Target, N-acetyltransferase 6 isoform X1 from Chalcidoidea: MSKRQSLSSYMKWLEYQVALFHNSRKTLPCRPLEIMKDSRYDLVPLHKRPDFLQQCCNLLNSEWKRSKTARLRSLTMSCDKFPMYLLLLSKNTVLGLCKISLVHNTIDSVVIESFIIDHAHRYQGLGSMLLRAVEDYVHKRGIKNIFLMTKGQEDFYLKNEYIICEPIQELNGYSDFGSDTYSTTATNSKIETNETSVGPPPPPMPDFRKSSIQICLAIPERTFMKKILES

Starting design, an 80-residue minibinder: QIDEEDVNQLANAIEQFINAAEALAEEDEDDDDEIDEIIEIVRVFLEALKNAKSEEQADAIAEMLQRFLRREIQRIEDSQ

Folding the sequences together gives this model.
Amino acid sequence: MSKRQSLSSYMKWLEYQVALFHNSRKTLPCRPLEIMKDSRYDLVPLHKRPDFLQQCCNLLNSEWKRSKTARLRSLTMSCDKFPMYLLLLSKNTVLGLCKISLVHNTIDSVVIESFIIDHAHRYQGLGSMLLRAVEDYVHKRGIKNIFLMTKGQEDFYLKNEYIICEPIQELNGYSDFGSDTYSTTATNSKIETNETSVGPPPPPMPDFRKSSIQICLAIPERTFMKKILES
Amino acid sequence: QIDEEDVNQLANAIEQFINAAEALAEEDEDDDDEIDEIIEIVRVFLEALKNAKSEEQADAIAEMLQRFLRREIQRIEDSQ
């Protein structure tokens, strides 16, 4: 009489109920014609097209390796009320995707995560296409602020009008509490106003982090960025 | 076109599962992240089903839920 045995029994009972639902609707002969599109790309939520789950797992794991079960759990949570996976499709191929999550305790802010374009299709403008489609999608849903974290793609987001910002708890929720405290915040206004190259040459680079003054020294290995969507 | 009776029956079944799983998760006061994660996932399916606006949408939700359940059931059985 283990919890896992009881859980399995409950899931089997529910799965049977889902099967009864399916059998009451055996066929849906009319299919949308989005399959036979010209050479256009389509943007669709994963939960409208669960047939792409495997491609999404493979695409995510091509960049960030995780167990398949963990991927399926995250992917099956896609829904219109966030979090959601938005897929960039060409015919029957997922060319890119990202995850969009609502910022905790807000109604108007989201985080973009797992933003990826398939390796074979990178550097063809598909990244900007997906990003703009995502921005438009969430803007129509009342979102005013988009946040993200990146390691190495800062120029891409800067060119798309994102700015560097202080970390938010949603992106730091797992690690910021246990992460080091020497991380700094970059302020956009300081970057814009300043000609800080004057200082003395790099002397001993010692304790910027410990000298109790955390000024904008360098872009950290993780960069937090945001965009404010115009109303 | 949505048959609300079939959708309501499935939603009620999902709610019954959630209630049973929540009671199970409270037994022994052991934290079982597995049960809690499954409850959260199934809750997402319940909410999506309640808000389904088309037969295609309800069918996609049911299919994704069914695949999730079958996979988790098999994972539990294989991990013993």
């Amino acid at each position: 009489m283990s919890k896992r045995q009881s859980l399995s029994s409950y899931m089997k009972w529910l799965e049977y109920q889902v099967a009864l639902f399916h059998n009451s609707r055996k066929t849906l002969p009319c299919r949308p014609l989005e399959i036979m599109k010209d050479s256009r790309y389509d943007l669709v939520p994963l939960h409208k097209r669960p047939d792409f789950l495997q491609q999404c797992c493979n695409l995510l794991n091509s960049e960030w390796k995780r167990s398949k079960t963990a991927r399926l759990r995250s992917l099956t949570m896609s829904c219109d009320k966030f979090p959601m996976y938005l897929l960039l499709l060409s015919k029957n191929t997922v060319l890119g995707l990202c995850k969009i999550s609502l910022v905790h305790n807000t109604i108007d802010s989201v985080v973009i995560e797992s933003f990826i374009i398939d390796h074979a299709h990178r550097y063809q403008g598909l990244g900007s296409m997906l990003l703009r489609a995502v921005e438009d999608y969430v803007h129509k849903r009342g979102i005013k602020n988009i946040f993200l974290m990146t390691k190495g793609q800062e120029d891409f987001y800067l060119k798309n009008e994102y700015i560097i910002c202080e970390p938010i708890q949603e992106l730091n929720g797992y690690s910021d509490f246990g992460s080091d405290t020497y991380s700094t915040t970059a302020t956009n206004s300081k970057i814009e106003t300043n000609e800080t190259s004057v200082g003395p040459p790099p002397p001993p680079m010692p304790d910027f982090r410990k000298s109790s003054i955390q000024i904008c020294l360098a872009i950290p290995e993780r960069t937090f960025m945001k965009k404010i969507l115009e109303s | 076109q949505i048959d609300e009776e079939d959708v309501n029956q499935l939603a009620n079944a999902i709610e019954q599962f959630i209630n049973a799983a929540e009671a199970l998760a409270e037994e022994d006061e052991d934290d079982d992240d597995e049960i809690d994660e499954i409850i959260e996932i199934v809750r997402v399916f319940l909410e999506a089903l309640k808000n389904a606006k088309s037969e295609e949408q309800a069918d996609a939700i049911a299919e994704m839920l069914q695949r999730f359940l079958r996979r988790e059931i098999q994972r539990i059985e294989d991990s013993q």

The site was mostly helical. Binder helices 1 and 3 lay against the target's N-terminal helix, with its hydrophobic L7, Y10, M11, L14, V18 and F21 and its charged K3, R4, K12 and E15. Binder helices 2 and 3 also reached a second target surface, including P50, L72 and R73. All structures and effects described here came from a predictive model and may not reflect real binding. Each variant was compared with the baseline, the best design up to that point.

## Variant 1: A13Y/E47D/R71F/R75D

Binder A13 rested on target W13 and Q17, E47 paired with target K81, R71 touched target L72, and R75 lay near target R4, T69 and R73. The variant was predicted to bind about as tightly as the baseline, which was kept. Y13 had the same partners as alanine, F71 added target K68, D47 lost the salt bridge and D75 only grazed target R4. Gains and losses may have cancelled.

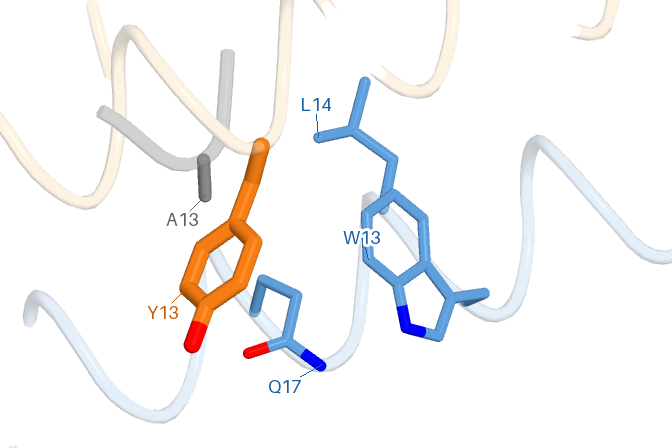
A13Y near target W13, L14 and Q17, with the old side chain gray, the new one orange and target residues blue. Each close-up shows one of several predicted models, with close polar atoms joined by dashes; some don't hold up in repeat predictions, and the text doesn't count them.

## Variant 2: D32W/Q57V

Binder D32, in a loop, skimmed target K3, and Q57 leaned on target K48. Predicted association was on par with the baseline, so neither substitution was retained. W32 covered target K3, R4 and L7, while V57 lost contact. The extra aromatic packing brought no net benefit in this pairing.

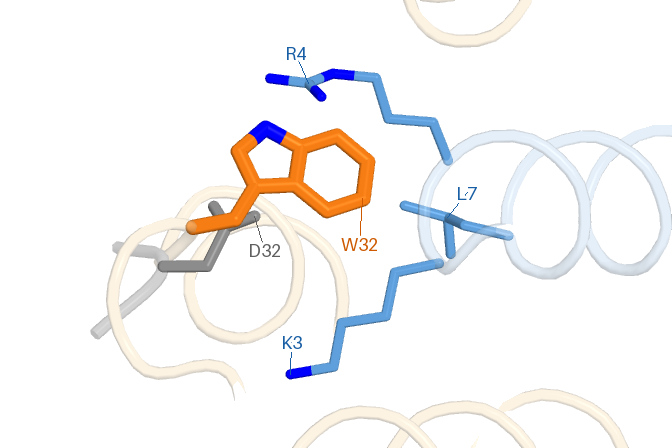
D32W beside target K3, R4 and L7.

## Variant 3: E55M/R71E

Binder E55 formed a salt bridge with target R25, and R71 touched target L72. The model placed this variant level with the baseline, which stood. M55 traded the ion pair for packing against target F21 and R25, and E71 only brushed target K68 and L72. Neither original charge seemed essential in this pose.

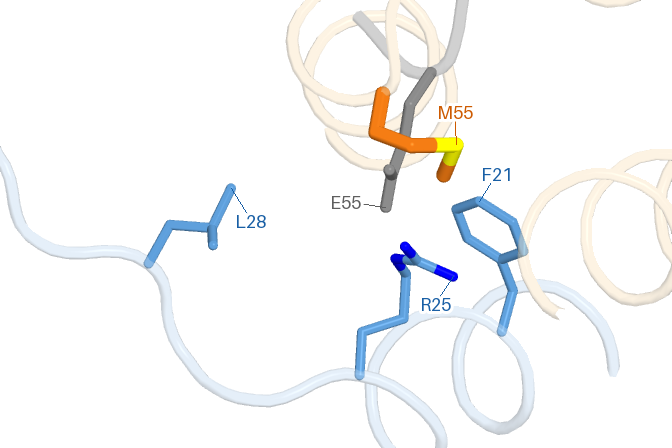
E55M with target F21, R25 and L28.

## Variant 4: F45I/I76V

Binder F45 grazed target T76, and I76 lay against target R4 and L7. The variant was predicted to bind more tightly and became the baseline. I45 remained marginal, and V76 kept only target R4. Binder helix 2 changed partners: E37 left target R73 for Q54, and E40 gained a salt bridge to target K68. The smaller side chains may have let the helices settle differently, although neither substitution was tested alone.

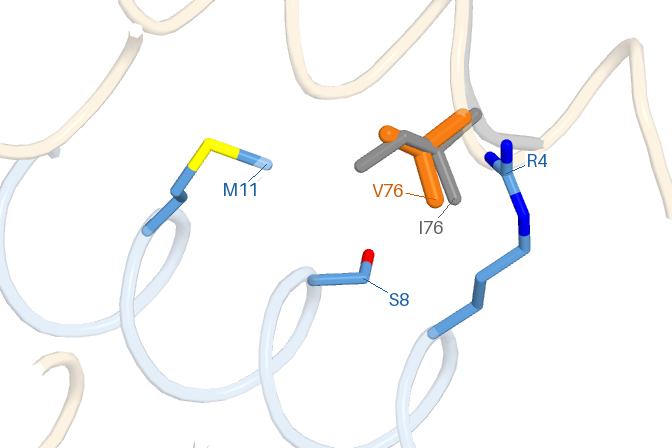
I76V near target R4, S8 and M11, with the old binder laid onto the new pose.

## Variant 5: A20F/E27D/D59Y/E63M

Binder A20 touched target Y10, and E27 skimmed target K3. In the new baseline, D59 and E63 formed salt bridges with target R25 and K48, respectively. Predicted association was strongly disfavored, and the variant was dropped. F20 reached target S6 and Y10, D27 lost contact, Y59 met target F21, H22 and R25, and M63 met target H22. The pose shifted, taking binder L24 off target S6 and Y10. Crowding by F20 or the loss of both ion pairs could have been responsible.

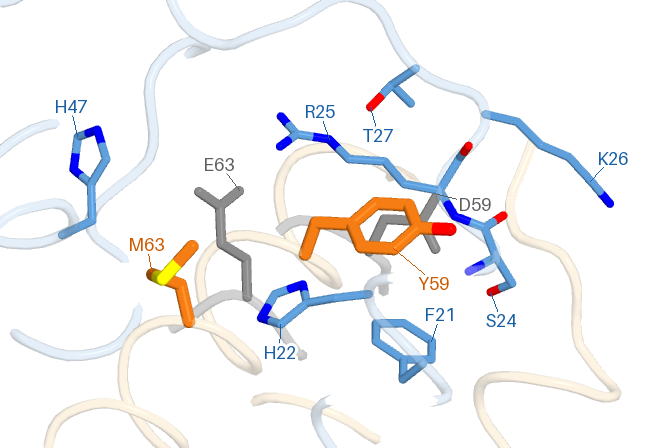
D59Y and E63M near target F21, H22, R25, T27 and H47.

## Variant 6: A21F/R67W

Binder A21 lightly touched target Y10. R67 ran along target C30, K48 and P50 and hydrogen-bonded to the backbone of target R31. The variant came out behind the baseline in the prediction and was discarded. Binder F21 reached target L7 and Y10, but neighboring L24 lost target L7. W67 sat on target P50 and D51 without the hydrogen bond. Either ring may have disrupted more than it added.

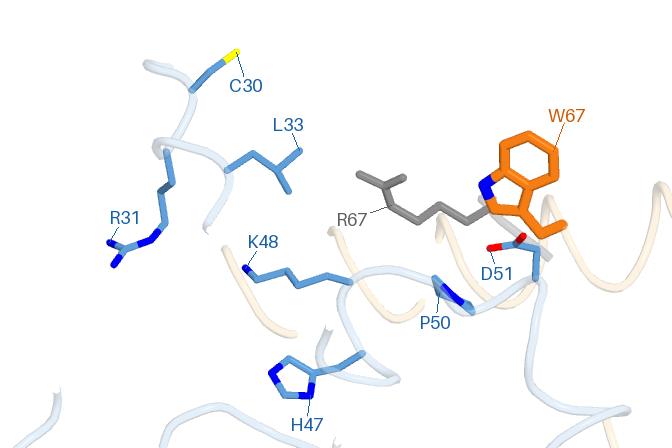
R67W among target C30, R31, K48, P50 and D51.

## Variant 7: A13L/I14F/D59T/R75Y

Binder A13 contacted target W13 and Q17, I14 contacted target L14, D59 paired with target R25, and R75 sat near the like-charged target R4. Predicted binding was much looser, so the baseline remained. L13 and F14 found no new partners, Y75 made no steady contact, and T59 gave up the salt bridge. Binder D6 also left target F21 and S24. As in variant 5, losing the acid at position 59 was a plausible but unisolated cause.

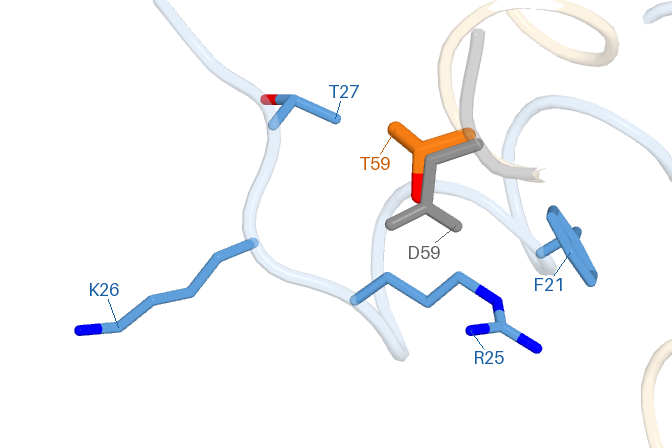
D59T near target F21, R25, K26 and T27.

## Variant 8: D3N/D30E

Both residues lay in binder loops, D3 just reaching target R25 and D30 making no steady contact. Modelled association was disfavored relative to the baseline, and the pair was set aside. N3 and E30 behaved like their predecessors, although binder helix 2 lost contacts with target Q54, L72 and R73. The local contacts did not explain the result.

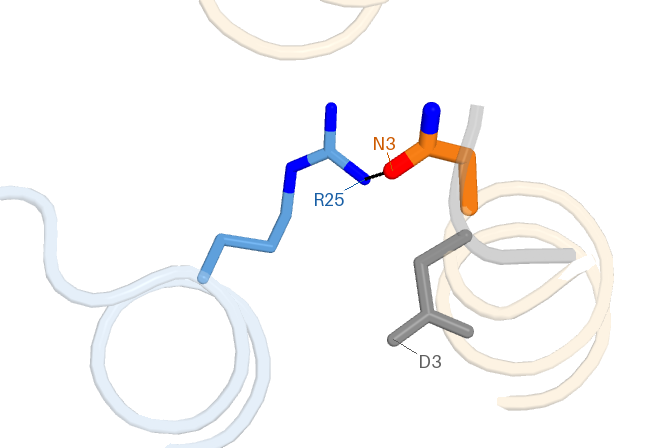
D3N beside target R25.

## Variant 9: F68M/V76Y

Binder F68 lay on target P50 and D51, and V76 on target R4. The prediction put this variant behind the baseline, which was kept. M68 lost its hold, while Y76 spread over target R4, L7 and M11. The pose moved, and the salt bridge from binder E40 to target K68 disappeared. Removing a ring that suited the proline, or wedging in a large one at position 76, may have displaced the binder.

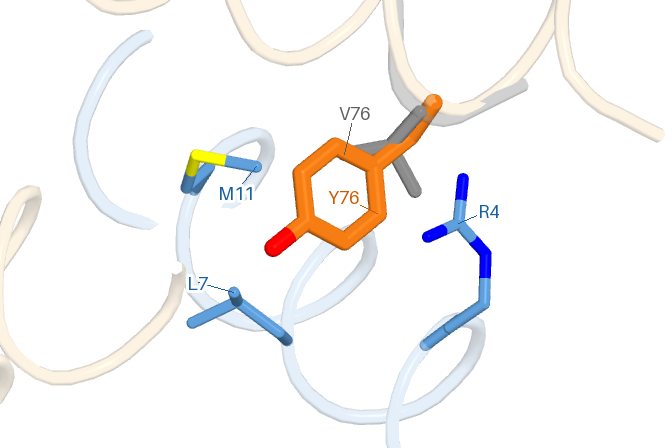
V76Y against target R4, L7 and M11, with the old binder laid onto the new pose.

## Variant 10: L10Q/A20P/E26H/R71K

Binder L10 touched target Q17, V18 and F21, A20 touched target Y10, and E26 had no steady partner. R71 now lay against target D51, near R49. Tighter binding was predicted, and all four substitutions entered the baseline. Q10 kept only target F21, while P20, H26 and K71 changed no partners. Elsewhere, binder I14 gained target F21, and F17 gained target W13 and a backbone hydrogen bond to target Y10. Proline can bend a helix, so P20 may have helped reseat helix 1, but its contribution was not isolated.

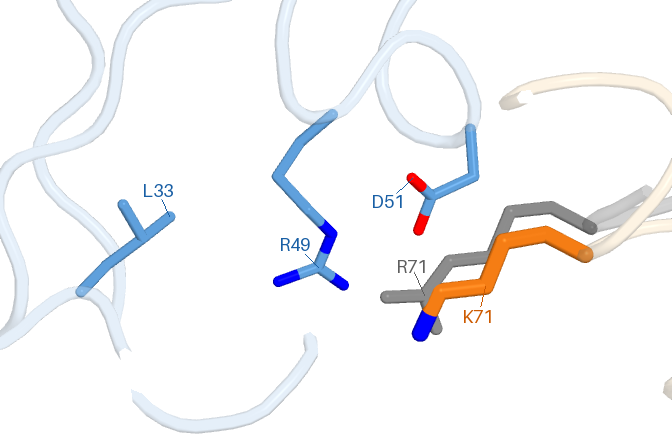
R71K near target L33, R49 and D51.

## Variant 11: L24N/A25L/I38L/L65A

Binder L24 covered target S6, L7 and Y10, A25 grazed target K3, I38 touched target L7, and L65 touched target V18. Predicted association was heavily disfavored, and the variant was rejected. The model found no reliable binding arrangement, so new contacts could not be assigned. Making position 24 polar while shortening position 65 probably weakened hydrophobic packing at two separate points along the target helix.

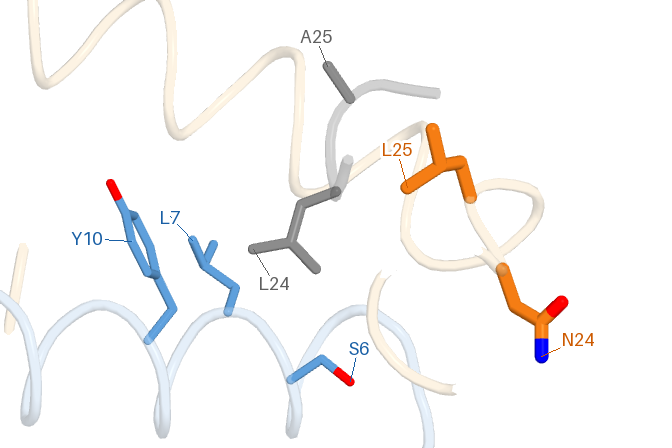
L24N and A25L near target S6, L7 and Y10, with the variant laid onto the earlier design's pose.

## Variant 12: E27Q/I73R

Binder E27 lay against target K3, and I73 against target M11 and K12. The variant was expected to trail the baseline and was not adopted. Q27 kept its contact, and binder R73 added a salt bridge to target E15. However, binder E72 lost target M11, and E77 lost its salt bridge to target K12. The new ion pair apparently did not make up for these losses or for removing an acid beside target K3.

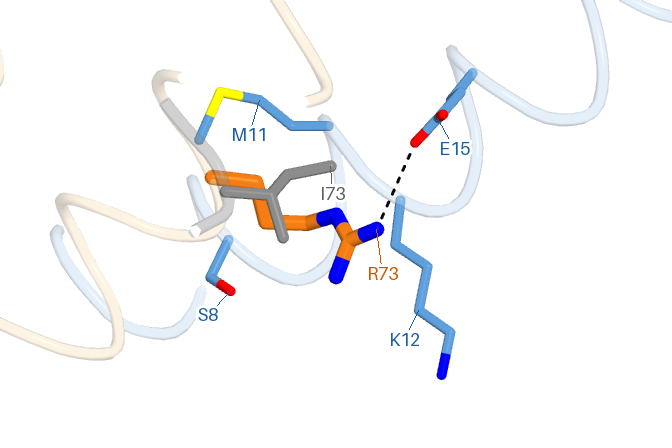
I73R among target S8, M11, K12 and E15.

## Variant 13: E5P/K71R

Binder E5 had no steady target contact, and K71 touched target D51 near R49. Predicted binding matched the baseline, which was unchanged. P5 stayed clear of the target, while R71 packed against target R49 and formed a salt bridge with D51. Repulsion from the target arginine may have offset that attraction.

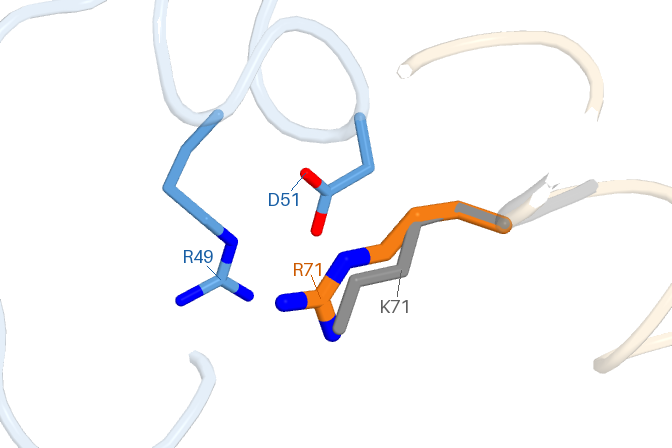
K71R with target R49 and D51.

## Variant 14: Q16R/K71D

Binder Q16 skimmed target W13, and K71 touched target D51. Computed association was far less favorable, and the baseline was retained. R16 remained peripheral, but D71 lost contact, and binder E40 and I41 left target L72. Repulsion between D71 and target D51 was a likely cause, though R16 may have contributed. Glutamate had been tolerated at position 71 in variant 3, when that position faced target L72 instead.

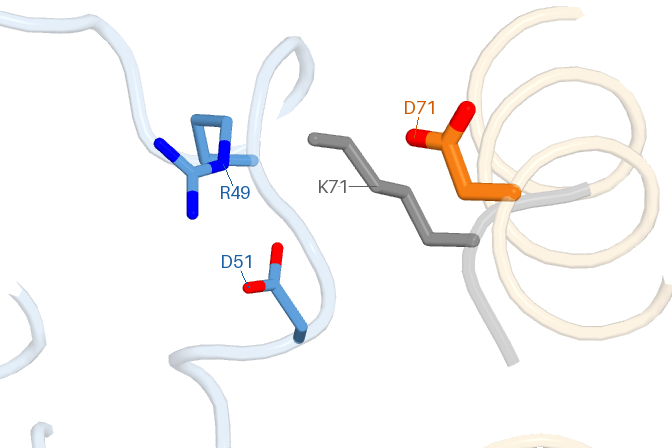
K71D near target R49 and D51.

## Variant 15: L24F/E29Y

Binder L24 packed against target S6, L7 and Y10, and both L24 and E29 made hydrogen bonds with target K3. The model placed the variant well behind the baseline, so it was dropped. F24 kept the packing partners, but both hydrogen bonds vanished and Y29 lost contact. Binder A21 also left target Y10, and I39 left target L7. The ring may have been too bulky, or the loop may have needed its glutamate.

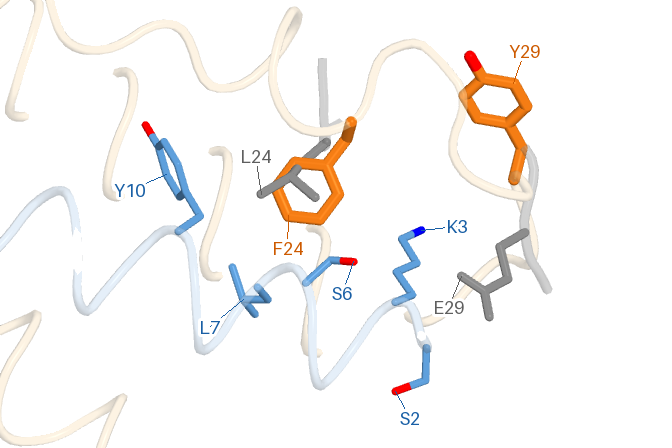
L24F and E29Y near target S2, K3, S6, L7 and Y10.

## Variant 16: I2L/K71R

Binder I2 had no steady partner, and K71 lay against target D51. The variant was predicted to bind much like the baseline, which stayed in place. L2 remained off the interface, and R71 again formed a salt bridge with target D51. Together with variant 13, this suggested that lysine and arginine were interchangeable here.

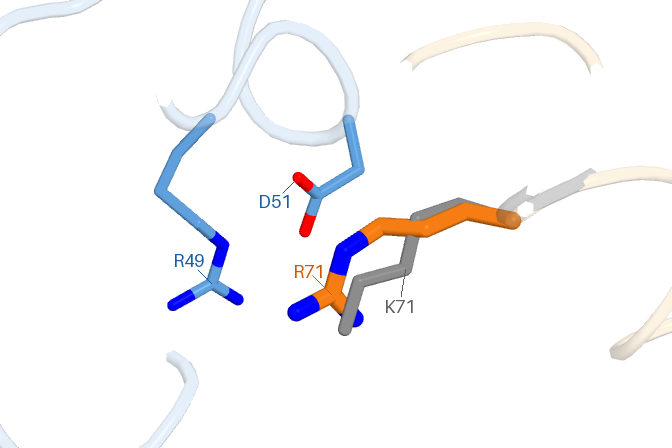
K71R beside target R49 and D51.

## Variant 17: Q10W/R67V

Binder Q10 touched target F21, and R67 lay along target K48 and P50. Predicted association was strongly disfavored, and neither substitution was kept. W10 still met target F21, but binder I14 no longer did, suggesting that the indole crowded out its neighbor. V67 touched target L28 and P50 but lost K48. As in variant 6, the long arginine may have been useful despite the nearby positive charge.

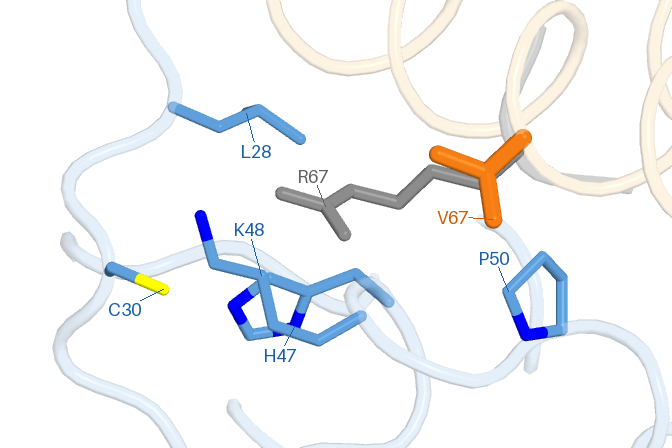
R67V among target L28, C30, H47, K48 and P50.

## What the predictions favored

Variant 10 was the best design overall, carrying L10Q/A20P/E26H/F45I/R71K/I76V. Its interface was modelled with confidence, and it was predicted to bind far better than the starting design.

Final sequence: QIDEEDVNQQANAIEQFINPAEALAHEDEDDDDEIDEIIEIVRVILEALKNAKSEEQADAIAEMLQRFLRKEIQRVEDSQ

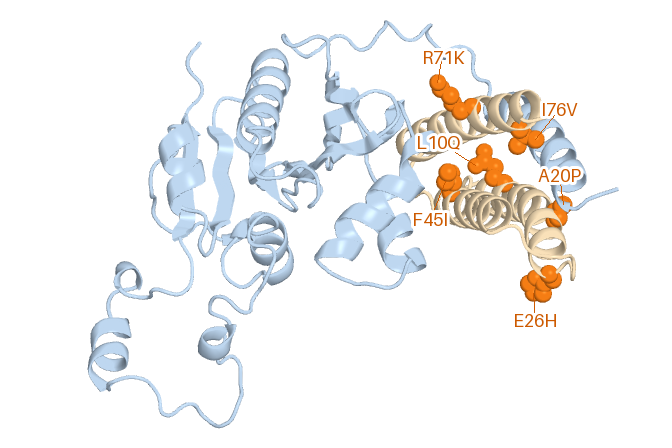
The final complex, with the target pale blue, the binder pale orange and side chains that differ from the start shown as orange spheres.

The predictions favored continuous hydrophobic packing along the target's N-terminal helix. Binder L24, I35, I38 and I39 surrounded target L7, P20 and A21 met target Y10, and F17 covered target W13 and L14. Binder L69 and I73 lay on target M11, L65 on V18, and Q10 and I14 on F21. On the second surface, binder I41 and V44 covered target L72, while M64, R67 and the ring of F68 met target P50.

Complementary charges bordered this packing: binder acids at positions 29, 32 and 36 near target K3 and R4, E40 against target K68, E77 against target K12, and R70 against target E15. Position 71, facing target D51, accepted either lysine or arginine.

Because substitutions came in groups, the things to avoid remained inferences. The predictions disfavored variants with large aromatics at binder positions 10, 14, 20, 21, 24 or 76, replacements for L24, D59, R67 or F68, or an acid facing target D51. They favored modest side chains that preserved the fit of neighboring residues over larger ones that simply touched more of the target.